# Nanobody substitutions against an iron-sulfur cluster assembly accessory protein

The site on this iron-sulfur cluster assembly accessory protein from Nitrososphaerota poses a mixed chemical problem. Its strands offer nonpolar side chains and exposed backbone, while acidic and basic residues crowd the margins. A binder must cover the nonpolar surface without stranding polar groups. All structures and effects described here are computed, and none comes from a binding measurement.

Target sequence: MESFRITLTERAARKIKEYLASEGEGLALRVFIAGQGCCGYKYGMALDDEALEGDVVIHNNGVKIVVDKYSAQVLDNSEIDYIEDERGSGFTVKNPNEQSTCSCGGHHHALE

Starting nanobody (VHH): EVQLVESGGGLVQAGGSLRLSCVASGIDISRNILAWYRQPPGNERDWVATIFKKQKDYADSVKGRFTVSRDNAKNTLYLQMNSLEPEDTATYYCWDRSDQIWGQGTLVTVSS

Folding the sequences together gives this model.
């Protein structure tokens, strides 16, 4: 079986460890595909105290990460970062497996 | 026996509201990743909303109009649909990603 990999940047890991410390012991980061939007995947992240049957469990940068089996099929080699800018702060996912053609505008030959 | 059963669909005028329910039996959905999908007539199933614990995510086309929620005591997933448009006409399905179980669907028809 090939190894599943998901990577946290130092910024992301530090921020997640802050949440884990404040929320209690035994928690992991759950990362999942919330759905597919018009121009790519929508990602979800939450703290979770229990892995579900079939979950992939990994450790990266000092954080326990759990991913459901459906999401794991498409999240391999993804990188999670934490970004702070003038509009706010949050986690981002860079997913090399994401292949989307933005078509929500209907801007192809079908308009003719 | 494990089942998800949707209800609450029907005919509604544009601008109206409906609340869909998805009752789970045979499983406890309180810790699962749950979603609503919809299938417009003649089209593929599209993602609508996902809920995990307090995390909620929405497709861009319904954000601001639809709200996903859950009542763990009743083992029930909800979709509140406001400001309905004819484009929302579809069969709506609930999905338990964690157990890979789909409901049977409930039809929503929005007339102009």
């Amino acid at each position: 079986m090939e190894s599943f990999r998901i990577t946290l940047t130092e910024r992301a890991a530090r921020k997640i460890k802050e949440y884990l410390a404040s929320e209690g012991e035994g928690l992991a980061l759950r990362v999942f595909i919330a759905g597919q939007g018009c121009c790519g995947y929508k990602y979800g992240m939450a703290l979770d105290d229990e892995a579900l049957e079939g979950d992939v469990v990994i450790h990266n940068n000092g954080v326990k990460i759990v991913v459901d089996k459906y999401s794991a099929q498409v999240l391999d080699n993804s990188e999670i970062d934490y970004i702070e800018d003038e509009r706010g702060s949050g986690f981002t996912v860079k997913n090399p497996n994401e292949q989307s053609t933005c078509s929500c505008g209907g801007h192809h030959h079908a308009l003719e | 026996e494990v089942q998800l059963v949707e209800s609450g669909g029907g005919l509604v005028q544009a601008g109206g509201s409906l609340r869909l329910s998805c009752v789970a039996s045979g499983i406890d959905i309180s810790r699962n990743i749950l979603a609503w999908y919809r299938q417009p007539p003649g089209n593929e199933r599209d993602w609508v909303a996902t809920i995990f614990k307090k995390q909620k995510d929405y497709a861009d086309s319904v954000k601001g109009r639809f709200t996903v929620s859950r009542d763990n005591a009743k083992n029930t997933l909800y979709l509140q649909m406001n400001s309905l448009e004819p484009e929302d006409t579809a069969t709506y399905y609930c999905w338990d990603r964690s157990d890979q179980i789909w409901g049977q669907g409930t039809l929503v028809t929005v007339s102009s």

Numbering is sequential along each chain and follows no antibody scheme. At the start, binder Ile33, Trp47, Thr50 and Phe52 cover target Phe32, Ala34 and their neighbours. Binder Arg31 and Lys53 pair with acidic target residues, and binder Arg97 lies against target Tyr70. Every substitution is in the binder, and each variant is compared with the template, the best design up to that point.

## D57F

Asp57 in CDR2 rests against target Ala34. Replacing it with phenylalanine gives a predicted gain, and the variant becomes the template. The ring reaches target Phe32 and Gly44 as well as Ala34, and binder Gln55 gains a hydrogen bond to the backbone of target Met45. Alanine and glycine leave a flat, nonpolar surface, which probably suits a ring better than a carboxylate that needs water.

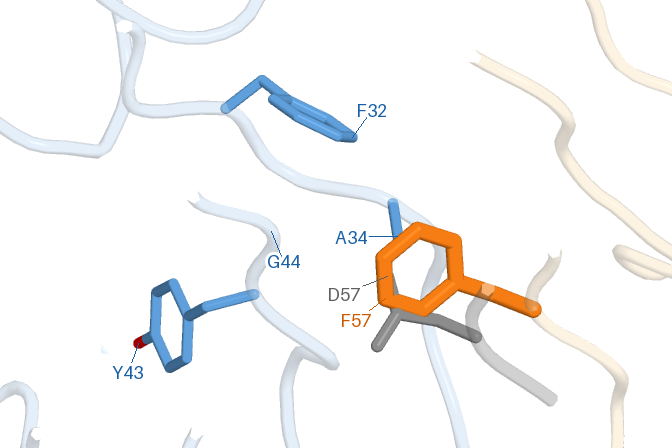
D57F beside target Phe32, Ala34, Tyr43 and Gly44, with the old side chain gray, the new one orange and target residues blue. These views use one predicted model apiece and draw its polar contacts as dashes; the text counts only contacts that most of the models share.

## T50I

Thr50 in CDR2 touches target Ala34 and hydrogen-bonds to its backbone. With isoleucine here, predicted affinity falls sharply. Ile50 contacts target Phe32 and Ala34, but the hydrogen bond is gone. The added nonpolar contact apparently cannot pay for covering a backbone group and leaving it without a partner.

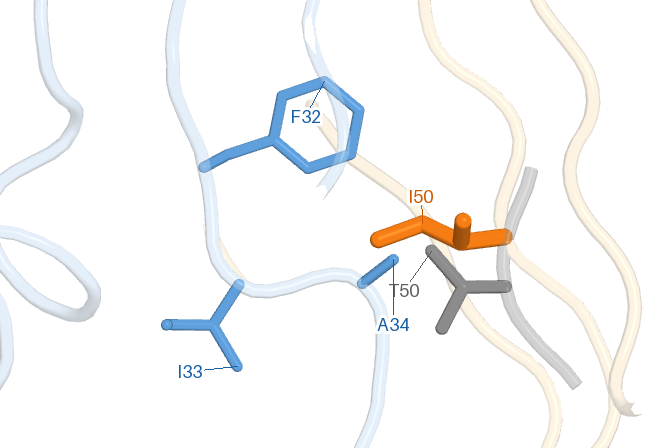
T50I with target Phe32, Ile33 and Ala34.

## K53P, K54L and F57T

In CDR2, Lys53 bonds to the backbone of target Leu47 and forms a salt bridge with target Asp48. Lys54 grazes target Glu112, and Phe57 covers the flat patch at target Ala34. Changing all three brings a large predicted loss. The variant cannot be placed reliably on the target, so its contacts are unknown. Losing the charge, losing the ring or constraining the loop with proline could each contribute.

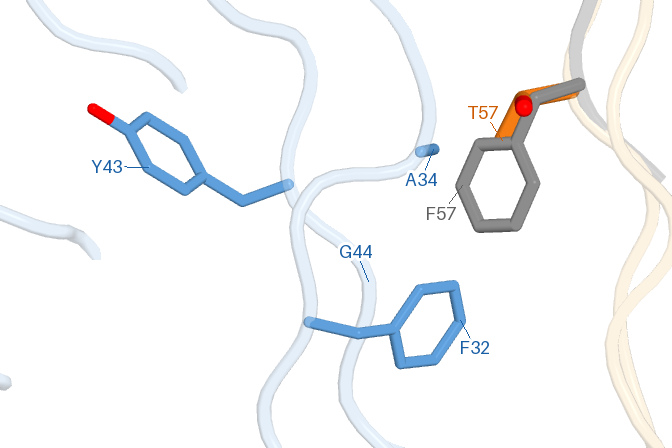
F57T, with the variant overlaid on the template's pose, beside target Phe32, Ala34, Tyr43 and Gly44.

## R31F, F52Y and R97Y

Arg31 in CDR1 pairs with target Asp49 and Glu50, and Phe52 in CDR2 lies over target Arg30, Phe32 and Ala46. Arg97 in CDR3 hydrogen-bonds to target Ser71 and the target Ile33 backbone, pairs with Asp68 and leans on Tyr70. This aromatic set is expected to hurt. Tyr52 adds hydrogen bonds to target Arg30 and Asp48, but Phe31 finds no lasting partner. Tyr97 keeps the Ser71 bond while giving up the backbone bond and salt bridge. The polar losses plausibly outweigh the additions.

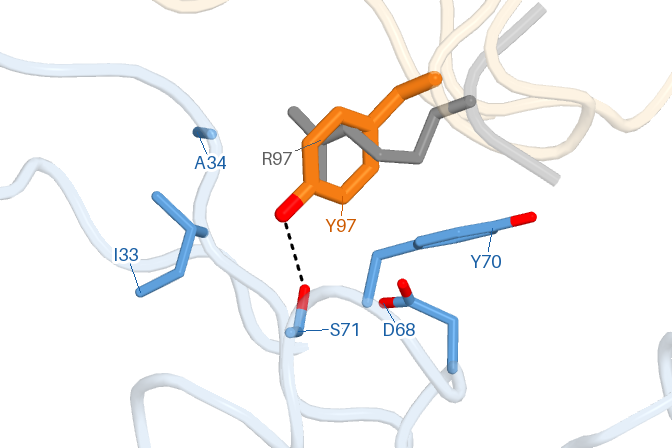
R97Y among target Ile33, Ala34, Asp68, Tyr70 and Ser71.

## R31S, K56I and F57D

Arg31 engages the acidic target loop, Lys56 in CDR2 has no persistent contact, and Phe57 spans target Phe32, Ala34 and Gly44. Predicted binding is reduced. Ser31 only brushes target Glu50 and Leu52, Ile56 stays clear of the target, and Asp57 reaches just Ala34. Undoing D57F is a likely cause, and the missing salt bridges may add to it.

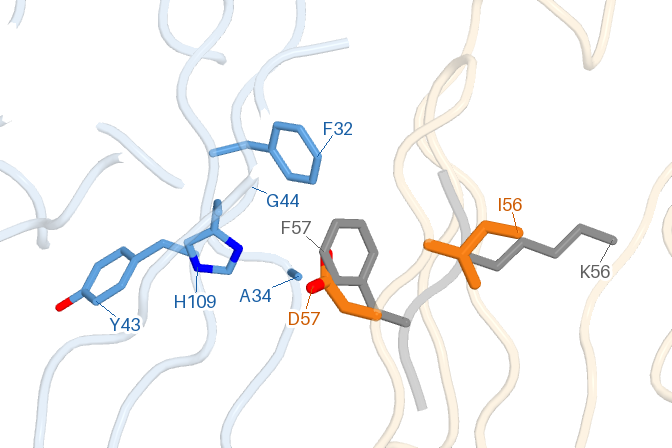
F57D and K56I with target Phe32, Ala34, Tyr43, Gly44 and His109.

## T50F, F52V and R97M

Thr50 and Arg97 bond to the target backbone at Ala34 and Ile33, respectively, while Phe52 covers target Arg30, Phe32 and Ala46. The result is a predicted loss. The pose shifts, with Phe50 and Met97 settling against target Phe32 and Val52 retaining only Ala46. Binder Tyr37 now bonds to the target Ala34 backbone, but binder Arg31 loses its salt bridge to target Asp49. Without the original polar anchors, the nanobody seems to adopt a less favorable fit.

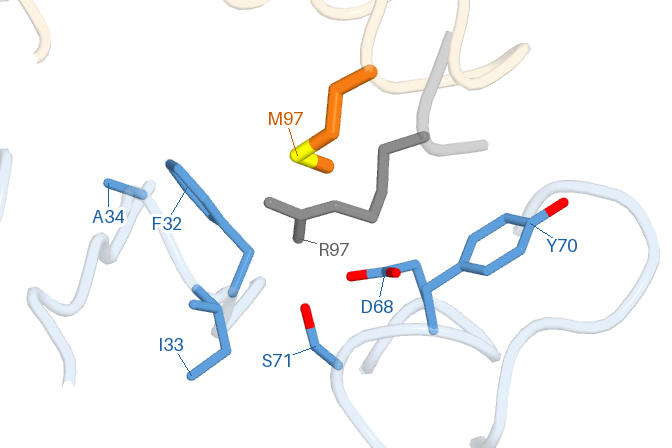
R97M near target Phe32, Ile33, Ala34, Asp68, Tyr70 and Ser71.

## T50P, S98T and Q100N

Thr50 bonds to the target Ala34 backbone. In CDR3, Ser98 skims target Leu52 and Glu53, and Gln100 skims target Lys69 and Tyr70. Together these substitutions are expected to hurt badly. Thr98 meets target Leu52 and Asn100 has no stable contact. Pro50 still touches Ala34 but cannot donate a hydrogen bond, and the backbone bond of binder Trp47 moves from target Ala34 to Gln36. Given T50I, position 50 is the leading suspect.

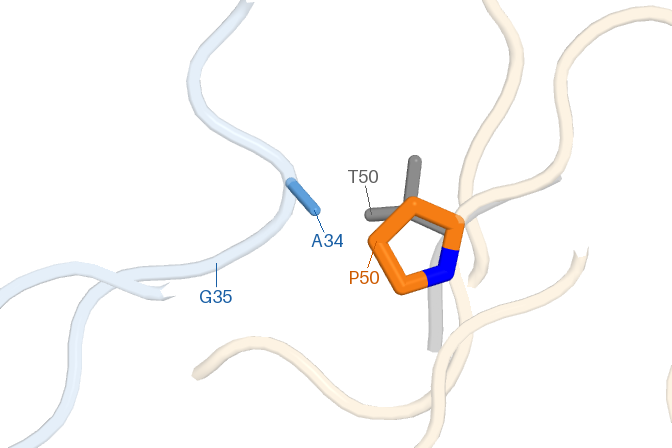
T50P beside target Ala34 and Gly35.

## F52W, F57Y and R97K

Phe52 and Phe57 flank target Phe32, and Arg97 ties together target Ile33, Asp68, Tyr70 and Ser71. Although the substitutions are conservative, predicted affinity falls. Trp52 and Tyr57 keep the old ring contacts, and Trp52 adds target Asp48. Lys97, however, makes only glancing contact with its surroundings. This suggests that positive charge alone cannot replace well-placed hydrogen bonds, though the larger rings may also carry a cost.

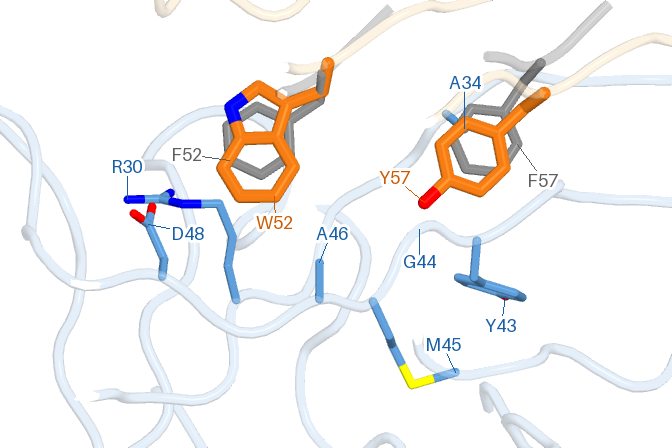
F57Y and F52W with target Arg30, Ala34, Gly44, Ala46 and Asp48.

## K54R

Lys54 makes only fleeting contact with target Glu112. Predicted binding is essentially unchanged with arginine, and the template is kept. Arg54 has no regular partner, so this exchange of basic side chains probably happens largely in solvent.

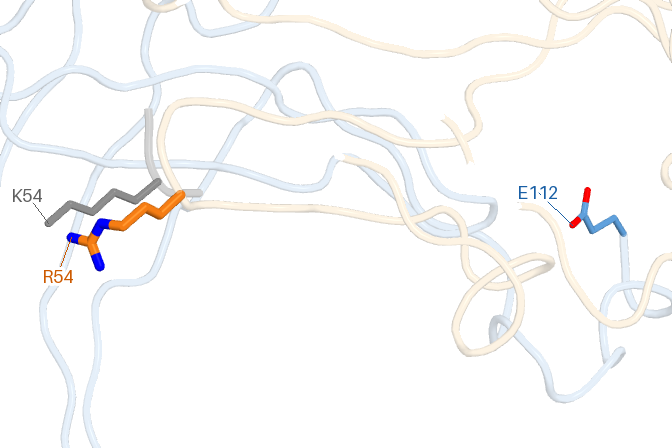
K54R and target Glu112.

## R31I, F52H and R97L

Arg31 pairs with target Asp49 and Glu50, Phe52 rests on target Arg30, Phe32 and Ala46, and Arg97 bonds around target Asp68. A predicted loss follows. Ile31 lies against target Glu50 and Leu52, His52 no longer reaches Ala46, and Leu97 simply abuts Asp68. Nonpolar groups now face carboxylates where there were salt bridges, which is probably a poor trade.

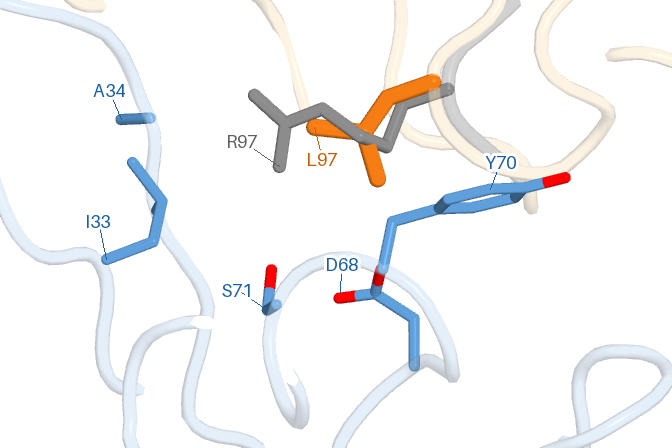
R97L among target Ile33, Ala34, Asp68, Tyr70 and Ser71.

## R97Q, D99N and Q100G

Arg97 holds its polar network at target Ile33, Asp68 and Ser71. Asp99 has no lasting contact, and Gln100 lightly touches target Lys69 and Tyr70. Predicted binding is improved, and this variant becomes the template. Gln97 keeps the bonds to the target Ile33 backbone and Ser71, hydrogen-bonds to Asp68 and still meets Tyr70. Asn99 grazes target Lys69, and Gly100 makes no persistent contact. The amide may satisfy the same partners with less cost in lost water and flexibility, but this variant cannot apportion the credit.

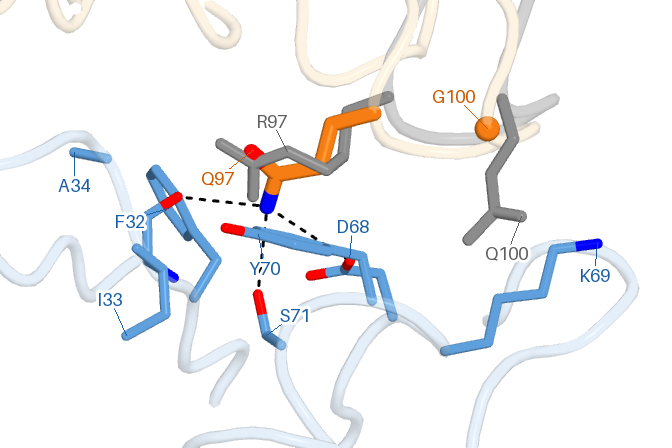
R97Q and Q100G with target Ile33, Asp68, Lys69, Tyr70 and Ser71.

## I33Y, K53R and Q55N

Binder Ile33 in CDR1 sits against target Phe32 and Asp68. Lys53 bonds to the target Leu47 backbone and pairs with Asp48, while Gln55 bonds to the target Met45 backbone. The combination is expected to hurt. Tyr33 gains a hydrogen bond to target Arg30. Arg53 pairs with target Asp48 and Glu50 but comes close to the like charge of Arg30. Both Arg53 and the shorter Asn55 lose their backbone bonds, and binder Arg31 lets go of target Asp49. These losses and the repulsion may outweigh the new contacts.

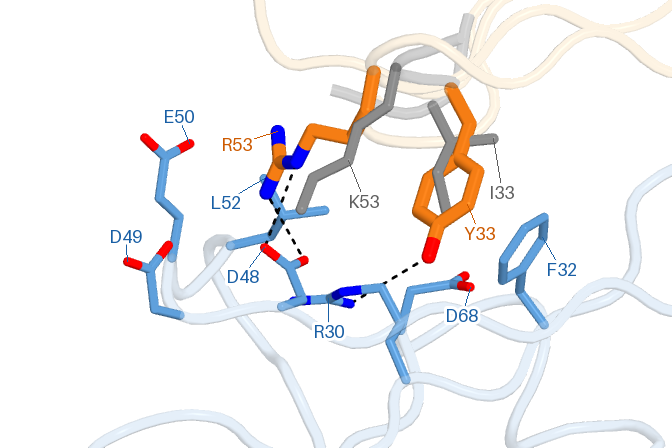
K53R and I33Y with target Arg30, Phe32, Asp48, Glu50, Leu52 and Asp68.

## F57V, Y58R and N99G

Phe57 covers target Phe32, Ala34 and Gly44, whereas Tyr58 and Asn99 only brush target Lys42 and Lys69, respectively. Here predicted affinity falls. Val57 touches target Ala34 and Lys42 but misses Phe32 and Gly44, and neither Arg58 nor Gly99 holds a contact. Valine is probably too small for the patch, although the other substitutions may share the blame.

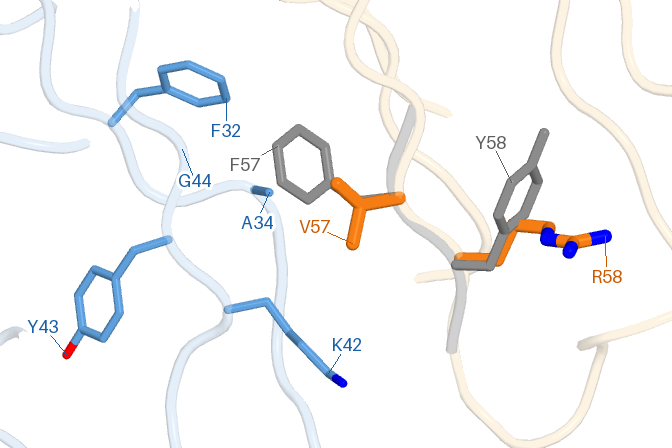
F57V and Y58R with target Phe32, Ala34, Lys42, Tyr43 and Gly44.

## N32L, K54R and S98N

Asn32 in CDR1 grazes target Leu52, Lys54 has no steady partner, and Ser98 grazes target Leu52 and Lys69. The set yields a predicted gain and is carried forward as the template. Leu32 remains marginal, Arg54 remains free, and Asn98 lightly touches target Arg30, Leu52, Asp55, Asp68 and Lys69. Binder Arg31 gains contact with target Leu52. These small changes do not clearly explain the gain. K54R alone was neutral in an earlier template, which points tentatively to the other two.

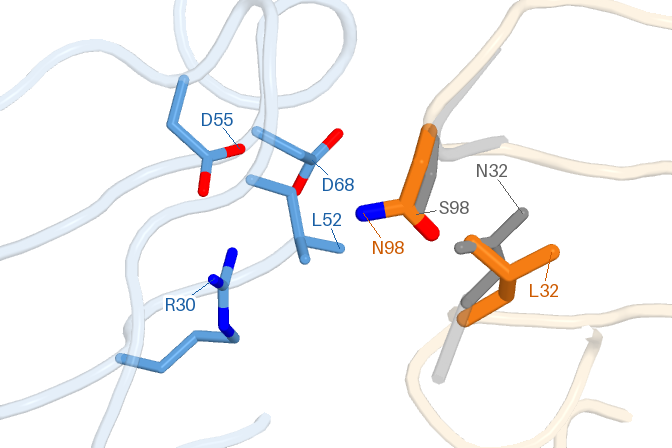
S98N and N32L with target Arg30, Leu52, Asp55 and Asp68.

## Q97R

Gln97 hydrogen-bonds to target Asp68, Ser71 and the target Ile33 backbone. When arginine is restored, predicted binding is reduced. Arg97 keeps the backbone and Ser71 bonds but merely lies against Asp68. Binder Arg31 loses target Asp49 and Leu52, and binder Ile33 loses target Asp68. This single substitution isolates a preference for glutamine in this template, perhaps because the longer arginine disturbs the seating of CDR1.

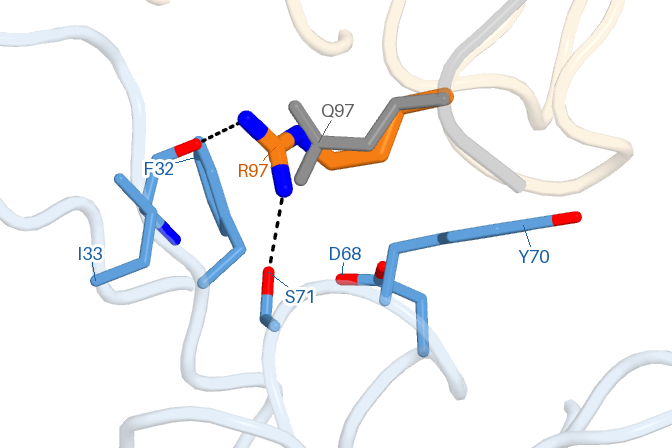
Q97R with target Phe32, Ile33, Asp68, Tyr70 and Ser71.

## D28S, L32H and Q97I

Asp28 in CDR1 has no regular target contact, Leu32 skims target Leu52, and Gln97 bonds to target Ile33, Asp68 and Ser71. The variant shows a predicted loss. Ser28 and His32 stay peripheral, while Ile97 forms no hydrogen bonds and only brushes target Ile33, Asp68 and Tyr70. Leaving those polar groups without their partner is the likeliest cause.

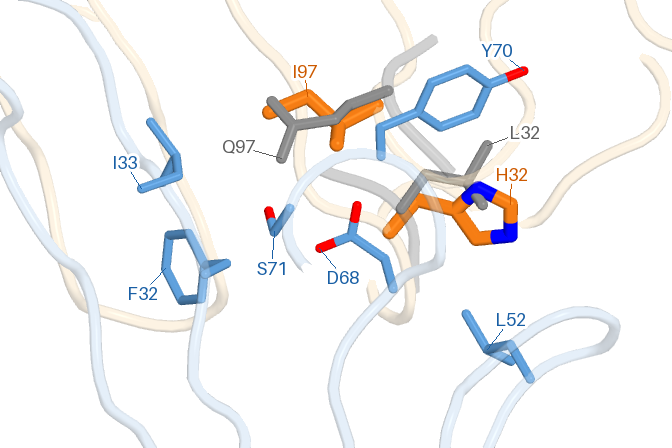
Q97I and L32H with target Phe32, Ile33, Leu52, Asp68, Tyr70 and Ser71.

## D28T

Asp28 lies away from the interface. Threonine makes no appreciable difference to predicted binding, and the template stays. Thr28 also lacks a lasting contact, which probably explains the indifference.

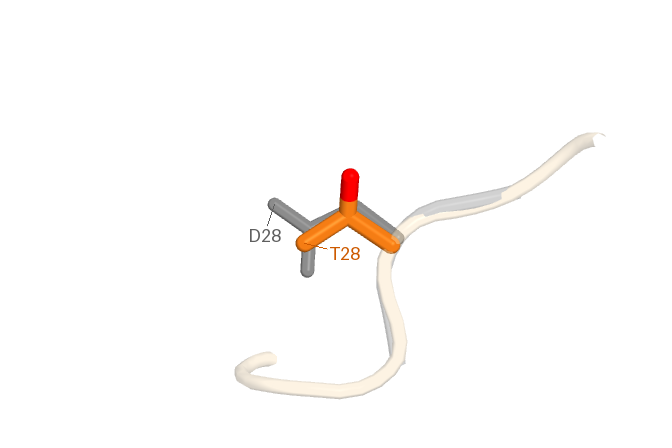
D28T, with no target residue close enough to be drawn.

## The resulting design

The best design overall carries N32L, K54R, D57F, R97Q, S98N, D99N and Q100G. It shows a large predicted gain over the start, and its interface is modelled with confidence.

Final sequence: EVQLVESGGGLVQAGGSLRLSCVASGIDISRLILAWYRQPPGNERDWVATIFKRQKFYADSVKGRFTVSRDNAKNTLYLQMNSLEPEDTATYYCWDQNNGIWGQGTLVTVSS

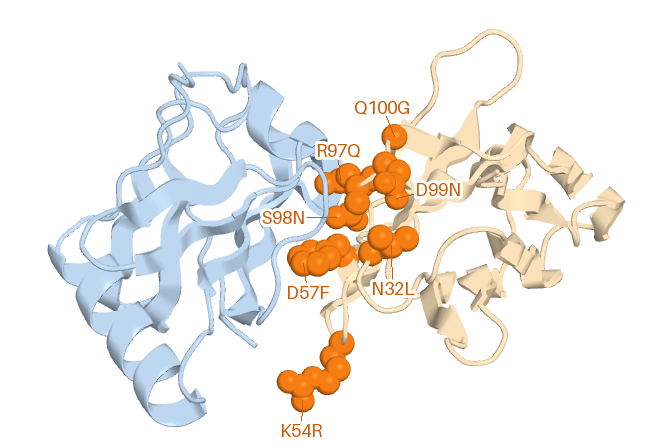
The whole final complex, with the target pale blue, the binder pale orange and side chains that differ from the start as orange spheres.

## What the predictions favor

The predictions favor nonpolar cover on the target strands, secured by hydrogen bonds to their backbone. Phenylalanine at binder position 57 spans target Phe32, Ala34 and Gly44, with binder Ile33, Trp47 and Phe52 covering the adjoining surface and Trp95 meeting target Tyr70. Position 50 favors threonine, which bonds to the target Ala34 backbone. Position 97 favors glutamine, whose amide serves target Ile33, Asp68 and Ser71. These preferences at 50, 57 and 97 each have support from a single substitution.

At the rim, binder Arg31 and Lys53 complement the acidic run of target Asp48, Asp49 and Glu50, and binder Gln55 reaches the target Met45 backbone. These residues were changed only in combinations, so their individual value is less certain. Positions 28 and 54 tolerate the single substitutions tried.

The predictions disfavor nonpolar replacements for the hydrogen-bonding residues at 50 and 97, small or acidic side chains at 57, and loss of the positive charge facing the acidic loop. On this target, extra contact is not expected to help when it displaces a well-placed polar bond.